The target is phosphatidylinositol kinase from an Acidimicrobiia bacterium, possibly a single domain of it.

Target sequence: MVTTSDRDLSDGRVELTEIIGEFVSASNLTVLAIDAAGAKWVYKAERAMTELWDFDARTLPRREVAAFVLSEALGLDLIPLTALATGPLGPGSAQRFVEVDEAFDPRPLFVPEVSDALWPLAVLDILSNNADRKLGHLLSEREKLWAIDNGLTFHPEPKLRTVLWGLAGRRVPDQLLKAVASVEAQLGSGLDQELLRLIDKTSVAALRNRAQNLLTTGVHPLPPIDRPAMPWPVW

Starting nanobody, numbered sequentially along the chain: QVQLQESGGGLVQPGGSLRLSCAASGSDFIIDIMGWYRQAPGKQRELVAAIFARGIADYADSVKGRFTISRDNAKNTVYLQMNSLKPEDTAVYYCTAIDFREPSDYWGQGTQVTVSS

All structures and binding outcomes here are predictions from a modeled interface, not measurements.

## Trial 1: position 105

The first replacement is aspartate 105 to tryptophan, in the binder's CDR3 loop. The aspartate forms a salt bridge with target Arg107. The replacement is predicted to hurt binding, so the starting design remains the reference, the best so far. The variant has no reliable placement on the target; trading a complementary charge for a bulky ring may be the cause.

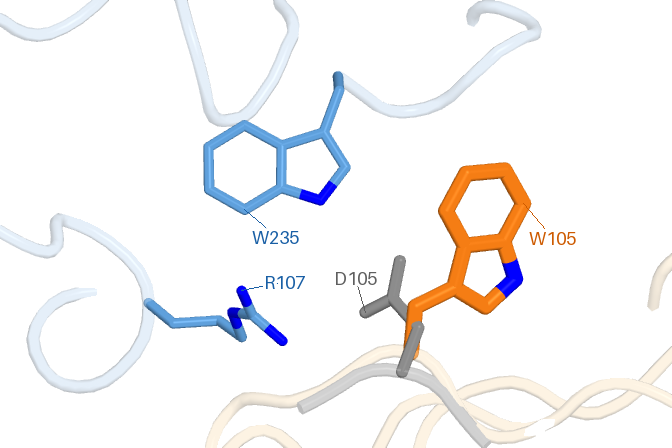
Aspartate 105 to tryptophan, overlaid on the earlier pose near target Arg107 and Trp235, with the old side chain gray, the new one orange and target residues blue. Here and below, any dashes link polar atoms that lie close in one sampled model; only those that persist from model to model count as bonds in the text.

## Trial 2: positions 56 and 101

Isoleucine 56 to leucine, in CDR2, accompanies arginine 101 to lysine, in CDR3. Ile56 rests on target Trp165 and Pro223, while Arg101 contacts target Val111 and pairs with Glu113. The predicted effect is unfavorable, and both are dropped. No dependable complex emerges. Hydrophobicity and charge are conserved, so side-chain shape may matter at either site.

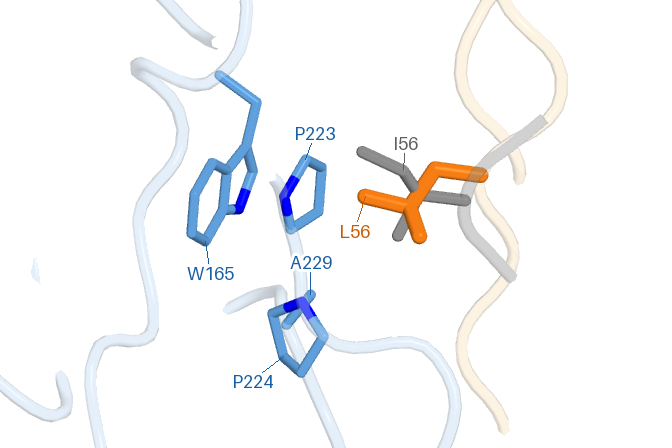
Isoleucine 56 to leucine, near target Trp165 and Pro223.

## Trial 3: position 58

The replacement is aspartate 58 to serine, in CDR2. The aspartate lies against target Pro228, Met230 and Trp232, hydrogen-bonding to Trp232 and the backbone of Ala229 and Met230. The variant is expected to be less able to bind and is discarded. Its docking is uncertain, but the shorter serine probably cannot span the same partners.

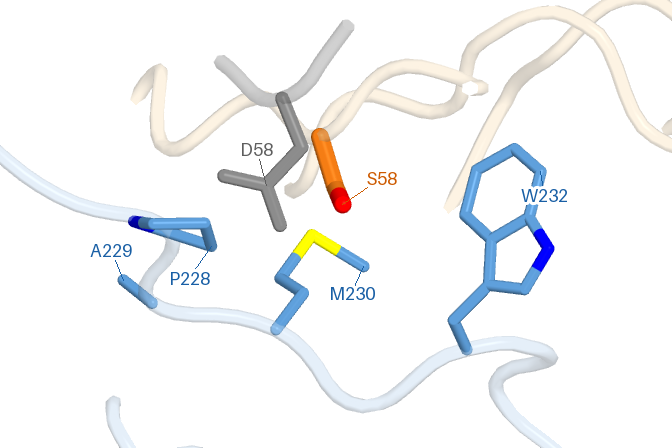
Aspartate 58 to serine, near target Pro228, Ala229, Met230 and Trp232.

## Trial 4: position 52

Next comes phenylalanine 52 to methionine, in CDR2, where the ring leans on target Trp165. Modeled association is strongly favored over the reference, and this variant takes its place.

Met52 keeps target Trp165 and also reaches Val163 and Met230, suggesting that a flexible chain fits this hydrophobic patch better than a rigid ring. The surroundings adjust: binder Leu47, Arg54 and Ile98 gain packing with target Pro233, Trp165 and Arg107, respectively, while binder Ile33, Ala50 and Asp58 lose target Met230, Trp232 and Pro228.

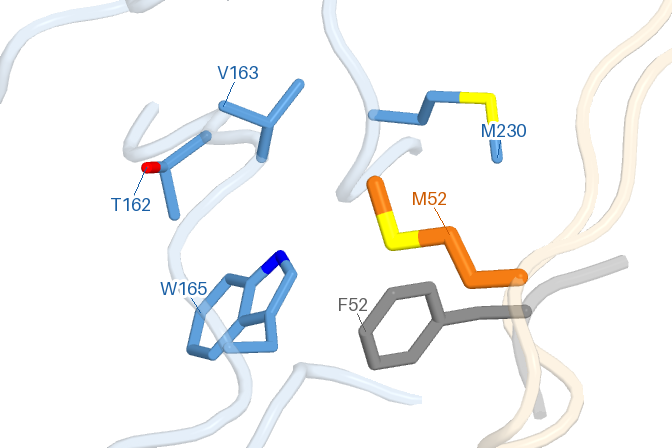
Phenylalanine 52 to methionine, near target Val163, Trp165 and Met230.

## Trial 5: position 98

The replacement is isoleucine 98 to aspartate, in CDR3, at a site touching target Arg107 and Leu135. It hurts predicted binding, and Ile98 stays. Asp98 forms a salt bridge with target Arg107 but gives up Leu135. Among other shifts, binder Leu47 loses target Pro233 and binder Met52 loses target Val163. In this setting, the ion pair apparently does not repay the lost packing.

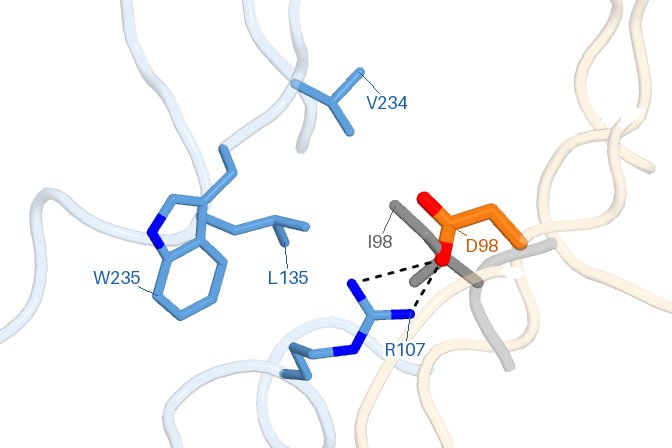
Isoleucine 98 to aspartate, near target Arg107 and Leu135.

## Trial 6: position 50

Alanine 50 to valine enlarges a CDR2 residue that sits against target Met230. The prediction is strongly unfavorable, so alanine is retained. Val50 contacts target Trp232 and Val234 instead. Binder Asp58 regains backbone hydrogen bonds, but binder Met52, Arg54 and Ile56 each lose a contact. The extra bulk may push CDR2 out of its close fit.

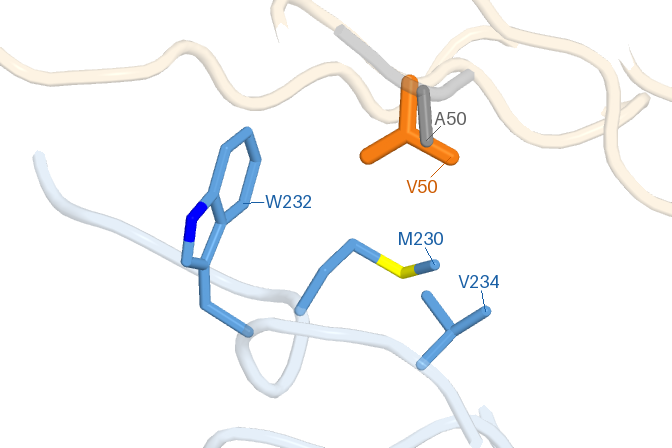
Alanine 50 to valine, near target Met230, Trp232 and Val234.

## Trial 7: positions 54 and 56

This trial combines arginine 54 to threonine with isoleucine 56 to valine. Both CDR2 residues contact target Trp165, and Ile56 also meets Pro223, Ala229 and Met230. The variant is expected to be better able to bind and becomes the reference.

Thr54 only grazes target Trp165 and Gly166, while Val56 keeps all four partners. Compact side chains may settle here with less crowding, although the contacts show no obvious gain and neither replacement can be credited alone.

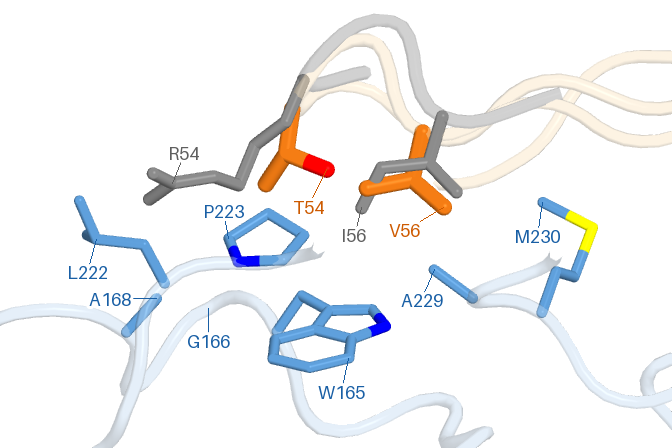
Arginine 54 to threonine and isoleucine 56 to valine, near target Trp165, Gly166, Pro223 and Met230.

## Trial 8: positions 51 and 58

Isoleucine 51 to tyrosine is paired with aspartate 58 to leucine, both in CDR2. Ile51 brushes target Met230, and Asp58 lies against Met230 and Trp232. Predicted association is strongly disfavored relative to the reference, which stands. The model cannot place this variant with confidence. Tyrosine could distort the loop, or leucine could suit a site near the target's backbone less well than a polar group.

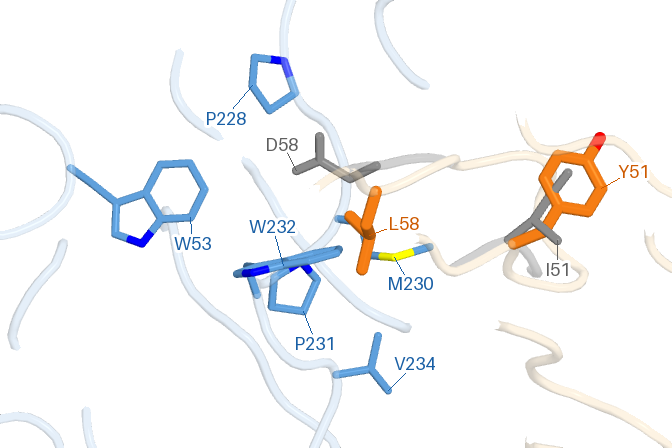
Isoleucine 51 to tyrosine and aspartate 58 to leucine, overlaid on the earlier pose near target Met230 and Trp232.

## Trial 9: positions 33 and 100

The replacements are isoleucine 33 to glutamate, in CDR1, and phenylalanine 100 to tyrosine, in CDR3. Ile33 touches target Val234; Phe100 nestles against target Arg107, Phe110 and Leu135. The pair greatly hurts modeled binding and is rejected.

The binder docks differently. Glu33 hydrogen-bonds to target Trp232 and the backbone of Ala229 and Met230, while Tyr100 occupies the Trp165 and Pro223 patch previously held by CDR2. Added polarity at either position may disfavor the original arrangement.

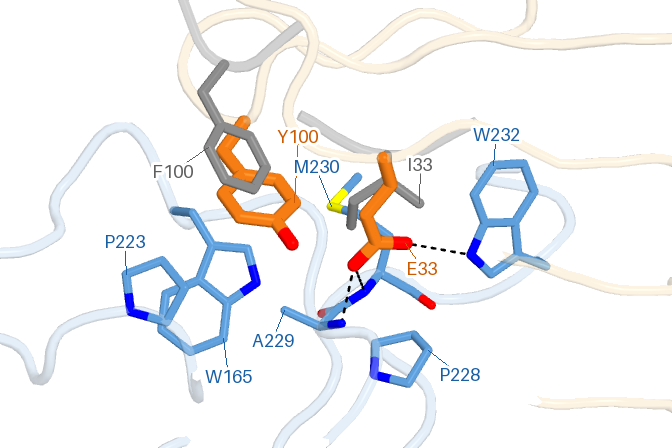
Isoleucine 33 to glutamate and phenylalanine 100 to tyrosine, with the earlier binder overlaid on the variant's pose near target Trp165, Pro223, Met230 and Trp232.

## Trial 10: positions 52 and 54

Methionine 52 to leucine comes with threonine 54 to valine. Met52 spans target Val163, Trp165 and Met230, and Thr54 skims Trp165 and Gly166. The computed effect is unfavorable, and neither is kept. Val54 packs against target Trp165, but Leu52 retains only Met230. Leucine's shorter reach is a plausible cause, though valine may contribute.

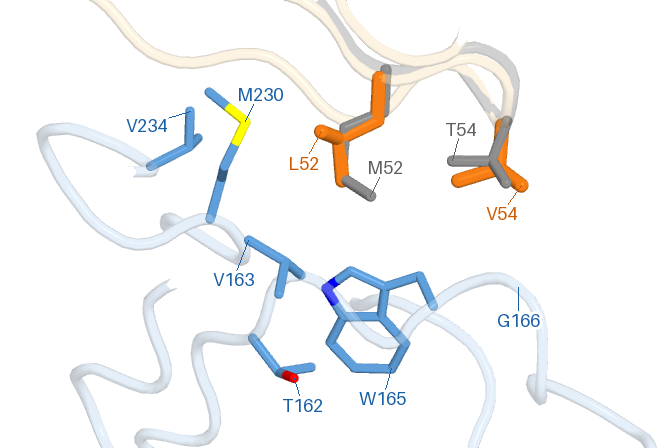
Methionine 52 to leucine and threonine 54 to valine, near target Val163, Trp165 and Met230.

## Trial 11: position 98

Isoleucine 98 to aspartate is now tested with Thr54 and Val56 present. Here the isoleucine contacts target Leu135. The variant is predicted to be less able to bind, leaving the reference unchanged. The salt bridge to target Arg107 forms again, but binder Leu47, Val56 and Phe100 lose target Pro233, Ala229 and Arg107, respectively. Despite some new contacts in CDR2, the bridge again seems to cost useful packing.

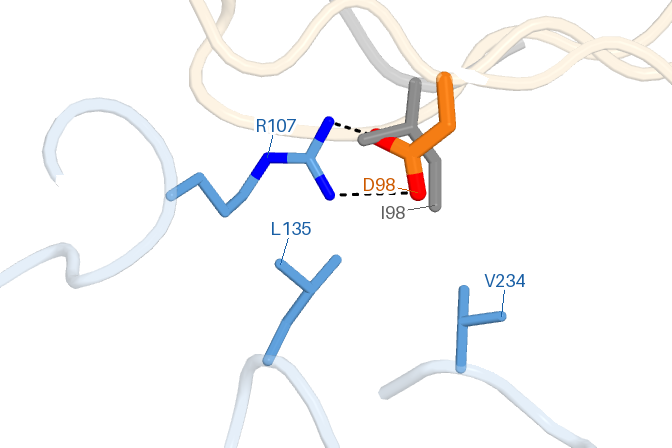
Isoleucine 98 to aspartate, near target Arg107, Leu135 and Val234.

## Trial 12: positions 56 and 103

Valine 56 to aspartate joins proline 103 to lysine, in CDR3. Val56 covers target Trp165, Pro223, Ala229 and Met230; Pro103 rests on target Asp105, Arg107 and Pro108. Modeled association is heavily disfavored, and both are dropped.

Lys103 stays against target Asp105 and Pro108, and its backbone hydrogen-bonds to Arg107. Asp56 keeps only target Pro223. A charge in this hydrophobic patch is a likely liability, although its effect is not isolated.

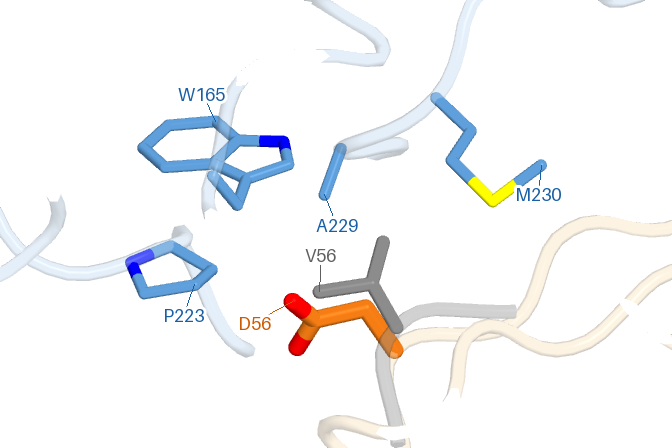
Valine 56 to aspartate, near target Trp165, Pro223, Ala229 and Met230.

## Trial 13: positions 101 and 103

The replacements are arginine 101 to tyrosine and proline 103 to glutamate. Arg101 contacts target Val111 and pairs with Glu113, while Pro103 meets target Asp105, Arg107 and Pro108. Together they are predicted to hurt binding severely, so the reference holds.

Tyr101 keeps target Val111 but loses the salt bridge. Glu103 makes a backbone hydrogen bond to target Arg107, yet brings negative charge close to target Asp105. Lost attraction and added repulsion probably both count.

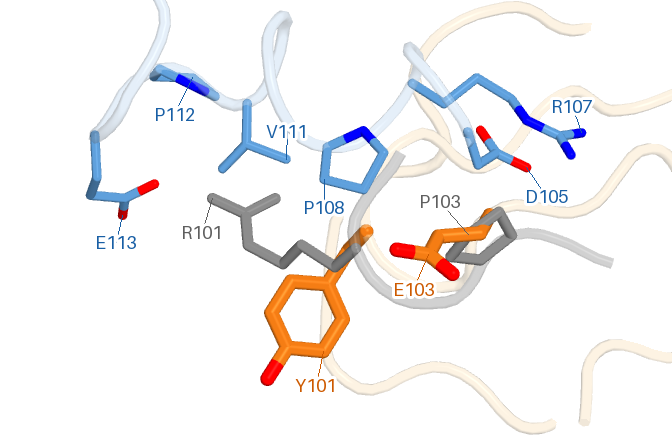
Arginine 101 to tyrosine and proline 103 to glutamate, near target Asp105, Arg107, Val111 and Glu113.

## Trial 14: positions 98 and 103

Isoleucine 98 to aspartate is combined with proline 103 to serine. Ile98 touches target Leu135, and Pro103 touches target Asp105, Arg107 and Pro108. The prediction is favorable, and the variant becomes the reference.

Asp98 forms its salt bridge with target Arg107, this time without the losses elsewhere. Ser103 contacts target Asp105 and hydrogen-bonds to Arg107 through its backbone. Removing proline frees a backbone NH and may let CDR3 accommodate the bridge. Comparison with trial 11 shows that serine helps when Asp98 is present, but serine alone is untested.

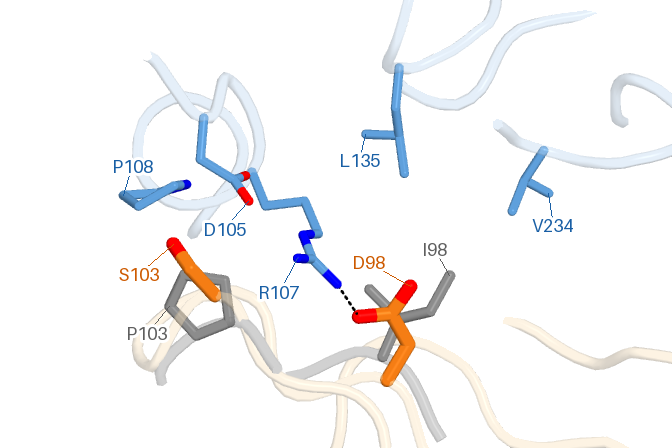
Isoleucine 98 to aspartate and proline 103 to serine, near target Asp105, Arg107 and Leu135.

## Trial 15: positions 56 and 100

Valine 56 to serine is paired with phenylalanine 100 to valine. Val56 contacts target Trp165, Pro223, Ala229 and Met230, and Phe100 contacts target Arg107, Phe110 and Leu135. The variant is expected to be far less able to bind and is set aside. No trustworthy pose results, perhaps because nonpolar surface is removed from two separate patches.

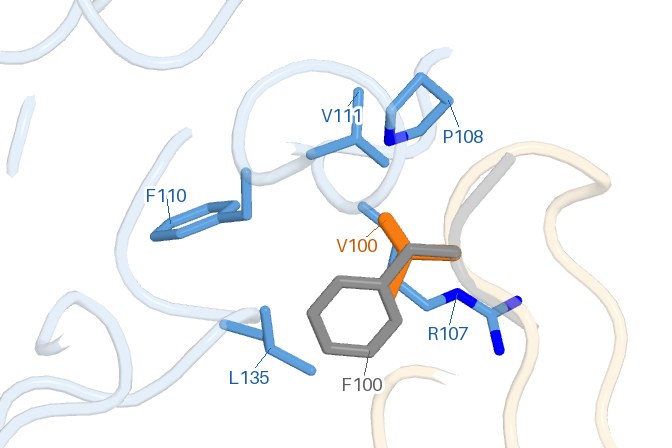
Phenylalanine 100 to valine, overlaid on the earlier pose near target Arg107, Phe110 and Leu135.

## Trial 16: position 57

The replacement is alanine 57 to leucine, at a CDR2 site in faint contact with target Met230. Predicted association is strongly disfavored relative to the reference, so alanine stays. Leu57 merely brushes target Ala229 and Met230. Binder Phe100 gains target Val111, while binder Met52 loses target Trp165. The loop may shift, but these small changes do not fully explain so large a penalty.

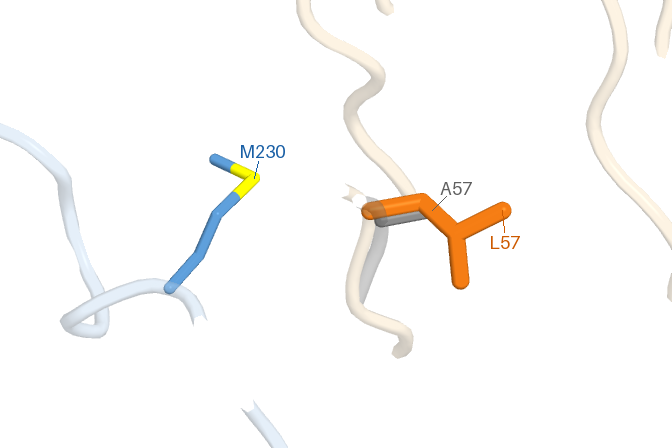
Alanine 57 to leucine, near target Met230.

## What the predictions favor

The best design is that of trial 14, predicted to bind far better than the start through a confidently modeled interface. It carries Met52, Thr54, Val56, Asp98 and Ser103.

Final sequence: QVQLQESGGGLVQPGGSLRLSCAASGSDFIIDIMGWYRQAPGKQRELVAAIMATGVADYADSVKGRFTISRDNAKNTVYLQMNSLKPEDTAVYYCTADDFRESSDYWGQGTQVTVSS

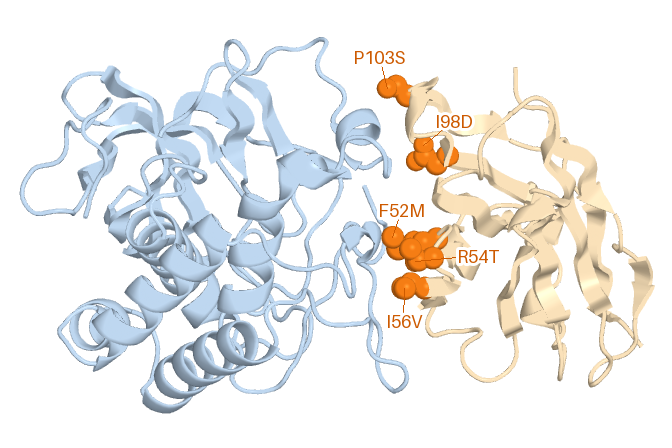
The final complex, with the target pale blue, the binder pale orange and side chains that differ from the start as orange spheres.

On the hydrophobic surface around target Trp165 and Met230, the predictions favor flexible methionine at binder position 52, compact threonine at 54 and nonpolar valine at 56. Binder Asp58 and framework Leu47 are best kept against target Trp232, and binder Ile33 against target Val234.

Around target Arg107, they favor phenylalanine at binder position 100 and aspartate at 98 together with serine at 103. Binder Arg101 supplies the positive partner for target Glu113, and the binder's Asp105 is preferred to tryptophan.

The predictions discourage extra bulk at binder positions 50 and 57 and, on the evidence of paired replacements, polar groups at 33, 56 or 100 and negative charge at 103. A new salt bridge or hydrogen bond appears worthwhile only when the surrounding packing survives.